Side-chain replacements in a minibinder against an ArsR family regulator

The starting design was a 77-residue minibinder that laid its second and third helices against a mostly helical surface of an ArsR family transcriptional regulator from Hyphomicrobiales. All structures and binding effects described here were predicted by computation, not measured in a laboratory.

Target sequence: MPTVVCNSQSIENAAQEIATLLRAVANERRLLILCRLVELGEASVNSLADSIGLSQSALSQHLGKMRDEGLVTYRRESQTSWYRIADARIERLLATLHELYCKPTKRR

Starting binder sequence: SGMSIADQFREFIRKIRRMRREGRSGFEIQREVLRFFERIADEMGRRRSDPSNMPDIEAAAALLGELLALLEEIARS

Predicted structure:
Amino acid sequence: MPTVVCNSQSIENAAQEIATLLRAVANERRLLILCRLVELGEASVNSLADSIGLSQSALSQHLGKMRDEGLVTYRRESQTSWYRIADARIERLLATLHELYCKPTKRR
Amino acid sequence: SGMSIADQFREFIRKIRRMRREGRSGFEIQREVLRFFERIADEMGRRRSDPSNMPDIEAAAALLGELLALLEEIARS
């Protein structure tokens, strides 16, 4: 999070970042993708698409937008991009939401 | 127009605490949280360009932290 360093641009950027995060987790398709990344830790587009039942092209489009928004990042190894959640705070939120969906008593 | 974003967070946190006391399922709580997040994201997007909303947005960010801590508590229990 930007600190309060004396301009409305910093506040607007923080508000935009928060709104982007909330909008993404409110989207059920994107929430599914993000939660699966939390479970796997890191995944290629191929393996992620297989695990959630999306075409690779549809998944790539979501991942591209979420990368541009700062929610996911990737590393390239050879010709494969390996995606992961961009930071730990986002990862904690997603894990929490996933646990609520799956009834918390199952994951102690 | 209407209630400030910070006040909406305060009301929602109270609602979640009430749902917890009533024994509502994790699924029910998650659905309410997702609906609330969508609503608030829309409002923050509309208000972010007006500097007079800055104190409200700052308060709402702090309350988001409180909400997330509450949800973590609920998920652990």
């Amino acid at each position: 999070m930007p600190t309060v360093v004396c301009n409305s641009q910093s506040i607007e950027n923080a508000a935009q970042e928060i709104a982007t995060l909330l909008r993404a987790v409110a989207n059920e398709r994107r929430l599914l993708i993000l939660c699966r990344l939390v479970e796997l830790g890191e995944a290629s587009v191929n393996s992620l698409a297989d695990s959630i039942g999306l075409s690779q092209s549809a998944l790539s489009q979501h991942l591209g937008k979420m990368r541009d928004e700062g929610l996911v990042t990737y590393r390239r190894e050879s010709q494969t991009s390996w995606y992961r959640i961009a930071d730990a705070r986002i990862e904690r939120l997603l894990a929490t939401l996933h646990e609520l969906y799956c009834k918390p008593t199952k994951r102690r | 127009s209407g209630m400030s974003i910070a006040d909406q967070f305060r009301e929602f946190i109270r609602k979640i605490r009430r749902m917890r006391r009533e024994g509502r399922s994790g699924f029910e709580i998650q659905r309410e949280v997702l609906r609330f997040f969508e609503r608030i994201a829309d409002e923050m997007g509309r208000r972010r360009s007006d500097p007079s909303n800055m104190p409200d947005i700052e308060a709402a960010a702090a309350l988001l932290g409180e909400l997330l801590a509450l949800l973590e508590e609920i998920a652990r229990s």

On binder helix 2, F37, A41 and M44 covered a largely nonpolar stretch from target A15 to V25, and D42 formed a salt bridge with target R23. Binder F27 and Q30 hydrogen-bonded to the backbone of target L100 and L97, respectively. Helix 3 ran from target I11 to L100, with binder E72 paired with target R92. Each mutant was made from, and compared with, the best design so far, called the reference.

With E38->I, E58->K and S77->E, predicted binding came out weaker than for the starting design. Binder E38 had rested against target A26 and binder E58 against target I11, while S77 had no regular partner. The mutant could not be placed reliably on the target, and no single replacement could be blamed.

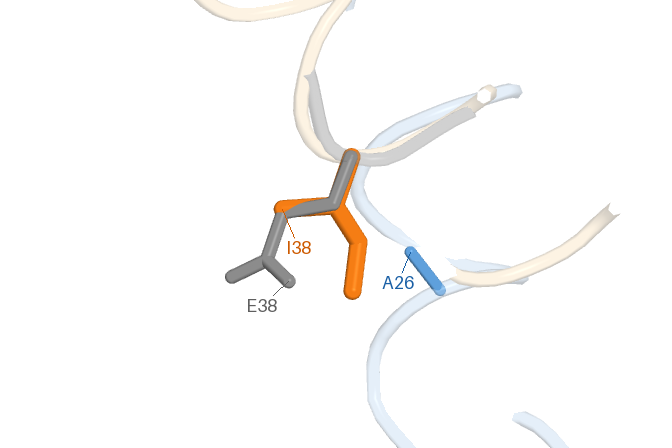
E38->I is shown near target A26 with the mutant laid onto the reference pose, the old side chain in gray, the new one in orange and target residues in blue. In every panel, a dashed line is a polar contact in that particular model; the text counts only contacts that most of the models share.

With E58->I and E72->D, the binder ranked below the reference in predicted binding. Binder E58 had touched target I11, and binder E72 had met target R92 and T96. Aspartate keeps the negative charge but has less reach, which may have strained the salt bridge, although the mutant gave no dependable pose in which to check this.

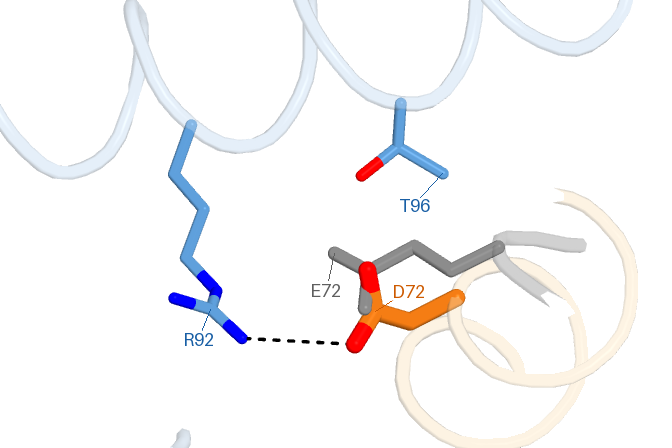
E72->D is shown with target R92 and T96.

Applied to this binder, M44->F was predicted to be highly beneficial for binding. The methionine on helix 2 had lain against target A15 and I18, whereas the phenylalanine met I18, A19 and L22. A broad, rigid ring probably filled this hydrophobic patch better than a flexible chain. Elsewhere, binder A75 gained a backbone hydrogen bond to target K103, and binder E58 left target I11. This mutant became the reference.

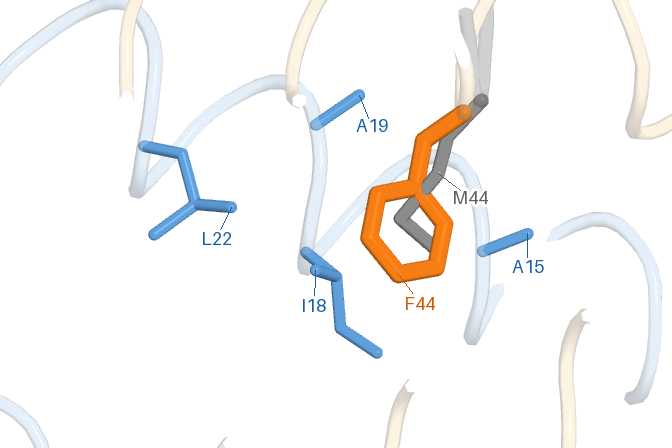
M44->F is shown with target A15, I18, A19 and L22.

E38->Y greatly impaired predicted binding. The glutamate had sat against target A26, and with tyrosine the binder had no well-defined position. The ring may have been too bulky for that spot, or the negative charge may have mattered, but the contacts did not settle the cause.

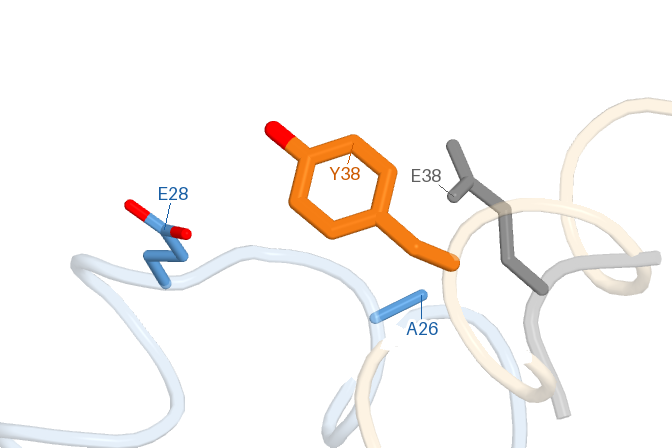
E38->Y is shown with target A26 and E28.

The R48->F mutant was predicted to be a far weaker binder than the reference. The arginine on helix 2 had lain along target A15 and Q16 and hydrogen-bonded to Q16. No trustworthy complex emerged for the mutant. A phenyl ring cannot supply that bond, so this site plausibly needed a long side chain with a polar tip.

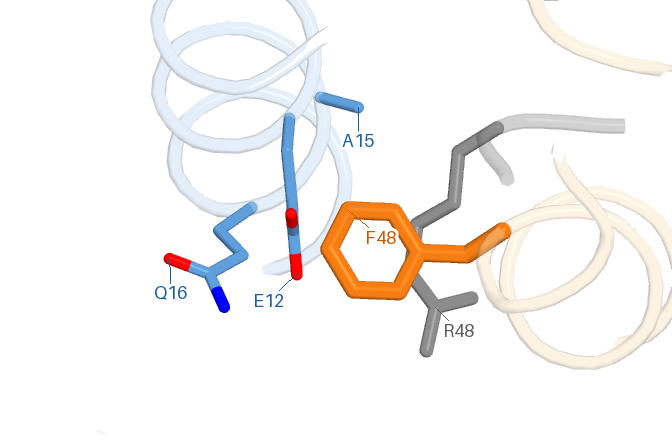
R48->F is shown with target E12, A15 and Q16.

With S25->D, computed binding came out weaker than for the reference. The serine, in a binder loop, had made no lasting contact. The aspartate reached target T105, and binder E58 returned to target I11. These added contacts did not explain the decline.

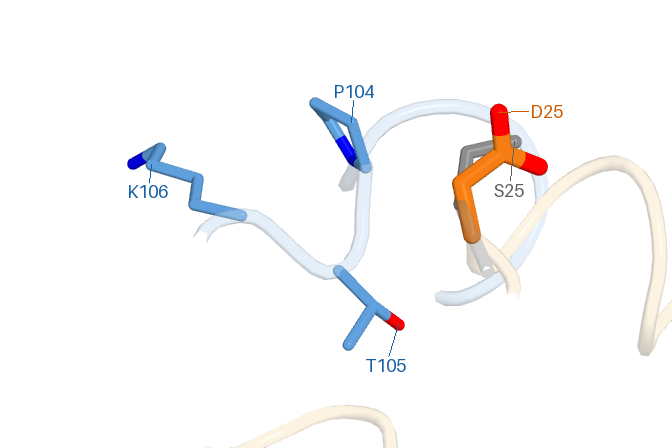
S25->D is shown with target P104, T105 and K106.

With A41->E and L71->S, the binder ranked far below the reference in predicted binding. Binder A41 had fitted against target L22 and R23, with a backbone hydrogen bond to R23, and binder L71 had covered target L100. The mutant's placement was uncertain. Glutamate may have crowded a site suited to a small residue, serine may have left the target leucine exposed, or both.

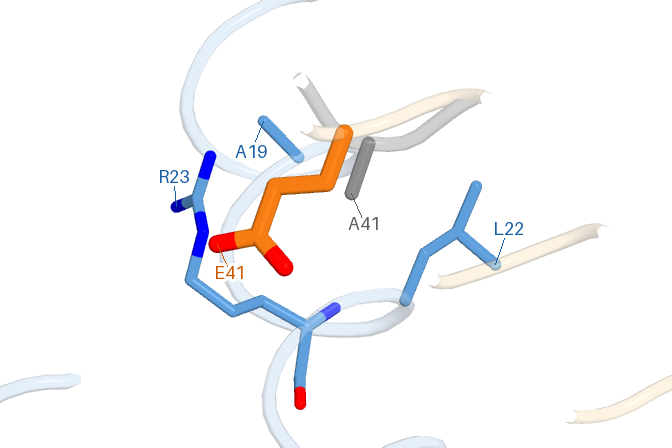
A41->E is shown with target A19, L22 and R23, the mutant laid onto the reference pose.

Applied together, E38->I and F44->I were predicted to be highly detrimental to binding. Binder E38 had touched target A26, and binder F44 had spanned target I18, A19 and L22. The new contacts could not be read reliably. Isoleucine is hydrophobic but short and branched near the backbone, so it probably could not match the ring's coverage, though the replacement at position 38 may also have contributed.

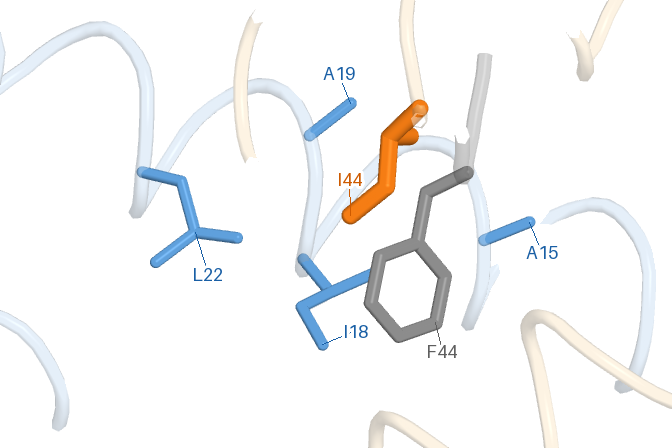
F44->I is shown with target A15, I18, A19 and L22.

F37->R, A75->S and S77->V together severely impaired modelled binding. Binder F37 had packed against target L22 and V25, and binder A75 against target L100. Both A75 and S77 had made backbone hydrogen bonds to target K103. The mutant had no clear pose. Putting a charge against the nonpolar patch at position 37 was a plausible cause, but it was not tested alone.

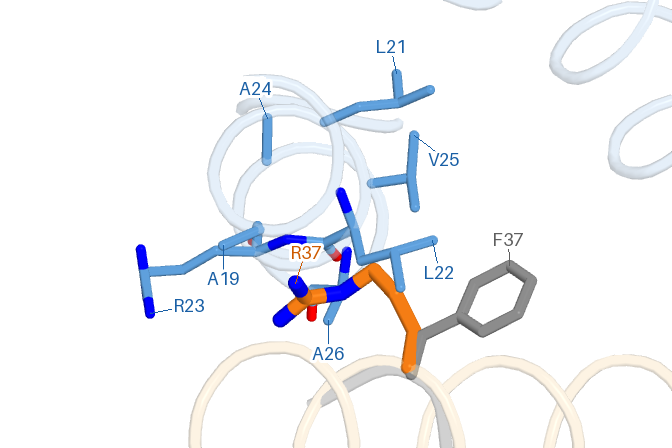
F37->R is shown with target residues including L22, V25 and A26, the mutant laid onto the reference pose.

The mutant with G45->E, M54->H and A61->F was predicted to be a stronger binder than the reference. On helix 2, the glycine had only grazed target A19, whereas the glutamate packed against it and formed a salt bridge with target R23. On helix 3, histidine kept the methionine's contact with target I11, and phenylalanine covered target A14, A15 and I18 where alanine had scarcely reached I18. Binder R48 gained a hydrogen bond to the backbone of target E12, while binder A41 lost its bond to target R23 and its contact with L22. The gain could not be assigned to one replacement, and all three were carried into the new reference.

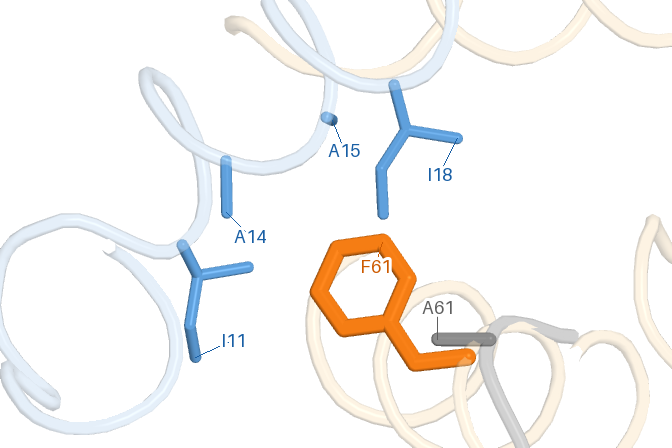
A61->F is shown with target I11, A14, A15 and I18.

With F27->L, R48->D and R76->M, predicted binding came out weaker than for the reference. Binder L27 still met target Y101 but lacked the backbone bond to target L100. Binder D48 hydrogen-bonded to target Q16 but gave up the arginine's packing, backbone bond and salt bridge at target E12, whose charge it might have repelled. Position 76 stayed at the fringe of target K103, and binder E72 lost its salt bridge with target R92.

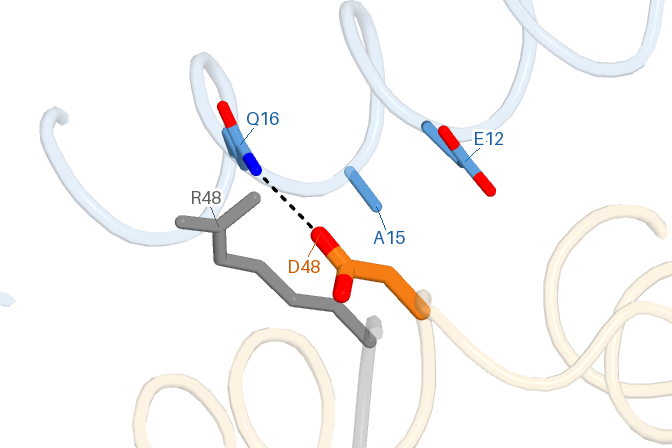
R48->D is shown with target E12, A15 and Q16.

With F27->V, F37->Y and A41->K, the binder ranked far below the reference in computed binding. Binder F27 had held target L100 and Y101, F37 had covered target L22, V25 and L97, and A41 had sat against target A19 and R23. No convincing arrangement was found for the mutant. Reduced packing from valine, a hydroxyl in a nonpolar site and a lysine beside target R23 were all possible costs.

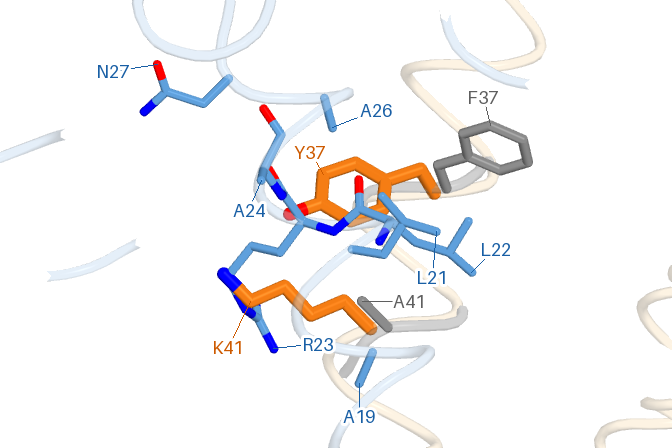
F37->Y and A41->K are shown with target residues including A19, L22 and R23, the mutant laid onto the reference pose.

Applied to the reference, G23->W and A75->W were predicted to be very harmful to binding. In the binder loop, G23 had brushed target T105, and W23 found no stable partner. Binder W75 touched target L100 as the alanine had. However, binder F27 lost its hold on target L100 and Y101, and binder Q30 lost its bond to target L97, suggesting that the added bulk displaced this end of the interface.

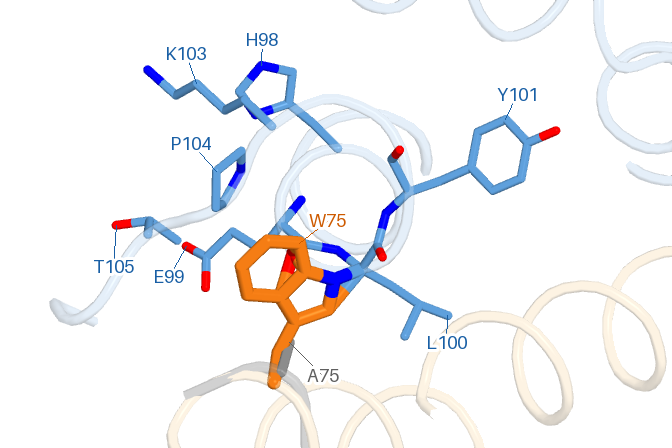
A75->W is shown with target residues including L100, Y101 and K103, the reference binder laid onto the mutant's pose.

R48->P with E72->A sharply impaired predicted binding. Proline still touched target E12 and A15 but made none of the arginine's polar bonds, and it may have distorted helix 2. Alanine lost the salt bridge to target R92 and hardly reached target T96. Charge pairs thus disappeared from both binder helices, along with the backbone bond between binder F27 and target L100.

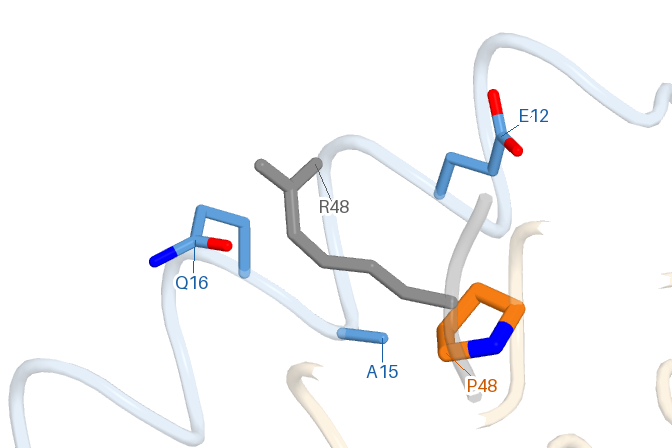
R48->P is shown with target E12, A15 and Q16.

The mutant with Q30->H, R48->P and A59->V was expected to be a much weaker binder than the reference. Histidine lay against target L100 and Y101 without the glutamine's hydrogen bond to the backbone of target L97. Proline again removed the polar links to target E12, and binder position 59 had no steady partner before or after. Binder A41 and F44 gained some packing, which apparently did not compensate.

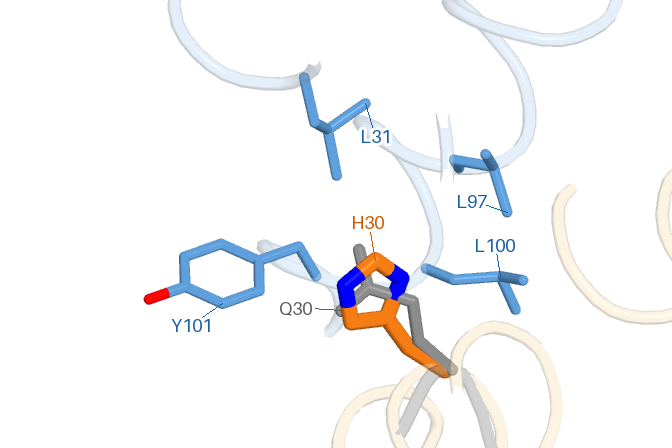
Q30->H is shown with target L31, L97, L100 and Y101.

With R35->K and A69->E, predicted binding came out stronger than for the reference. Neither position, on binder helices 2 and 3 respectively, contacted the target consistently before or after, although binder F37 gained packing against target L93. The contacts offered no direct explanation, and an effect on the binder's own helices or charge was only a possibility. Both replacements were carried into the new reference.

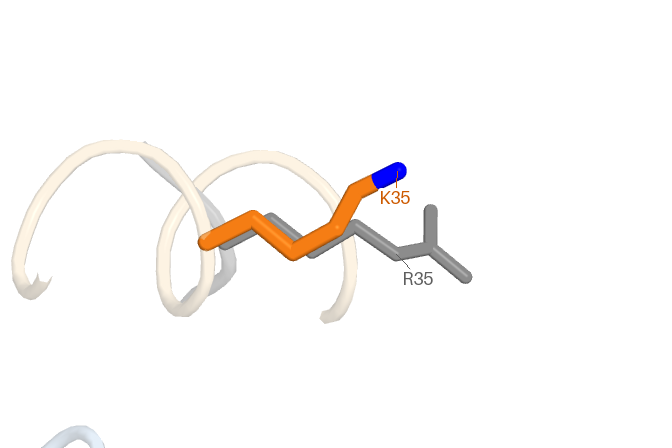
R35->K is shown with no target residue near enough to be drawn.

With F27->A, E58->R and I74->T, the binder ranked below the reference in modelled binding. Alanine lost the ring's packing against target Y101 and the backbone bond to target L100. Binder R58 and T74 kept their predecessors' contacts with target I11 and L100, respectively, and binder F61 gained target V5. The clearest structural loss was at position 27, but its effect was not isolated.

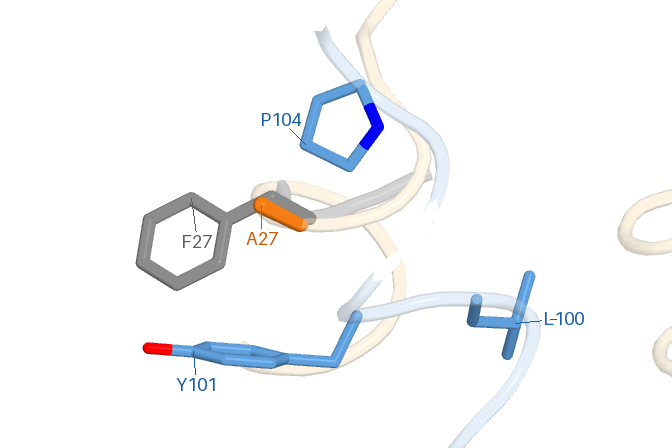
F27->A is shown with target L100, Y101 and P104.

Applied to this binder, F61->N was predicted to be roughly neutral for binding. Asparagine kept the contact with target I18 but not those with A14 and A15. Binder I57 picked up target A15, perhaps compensating, while other contacts, including that of binder L64 with target I18, lapsed. The ring therefore seemed dispensable in this background. The reference stayed as it was, with F61.

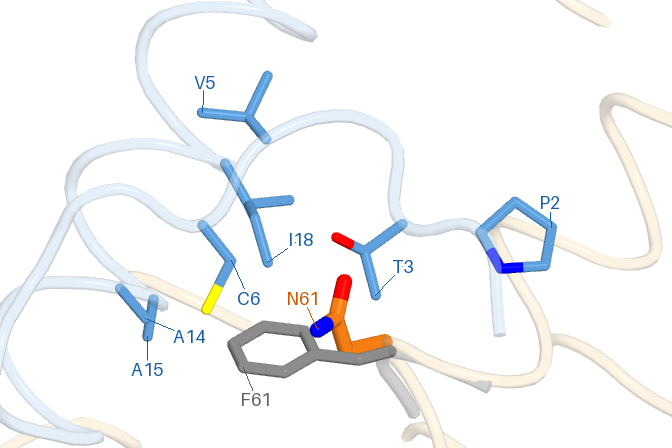
F61->N is shown with target residues including A14, A15 and I18.

E72->T greatly impaired predicted binding. The glutamate had packed against target R92 and T96 and formed a salt bridge with R92, whereas threonine only hydrogen-bonded to T96. Binder F27 also lost its backbone bond to target L100, and binder L34 left target L97, although binder F44 and L68 gained some packing. The long acidic side chain probably helped hold this part of the interface in register.

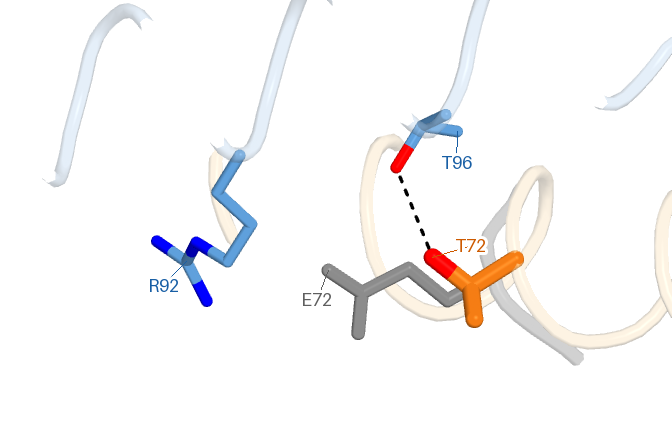
E72->T is shown with target R92 and T96.

The best design overall carried R35->K, M44->F, G45->E, M54->H, A61->F and A69->E. It was predicted to bind far better than the starting design, and its interface was modelled with confidence.

Final binder sequence: SGMSIADQFREFIRKIRRMRREGRSGFEIQREVLKFFERIADEFERRRSDPSNHPDIEAAFALLGELLELLEEIARS

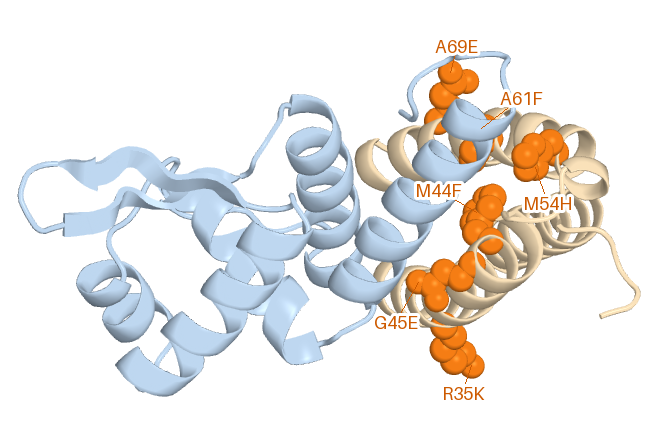
The whole final complex is shown with the target in pale blue, the binder in pale orange and the side chains that differ from the start as orange spheres.

Taken together, the predictions favored a hydrophobic center on binder helix 2, facing target A15, I18, L22 and V25. Phenylalanine at position 44 was the only replacement to improve predicted binding when tested alone. F37 and a small A41 appeared to belong to the same center, though that evidence came from combined replacements. Binder position 61 accepted either phenylalanine or asparagine, while K35 and E69 helped as a pair without steady target contact.

Around that center, the predictions favored long side chains of complementary charge: arginine at 48 for target E12 and Q16, glutamate at 72 for target R92 and, less certainly, glutamate at 45 for target R23. They also favored keeping binder F27, Q30, L71 and a small residue at 75 around target L100 and Y101, again on evidence from combined replacements. The changes to avoid were shortening E72, exchanging R48 for phenylalanine, aspartate or proline, putting tyrosine or isoleucine at 38 and, more tentatively, adding charge at 37 or 41 or bulk at 23 and 75.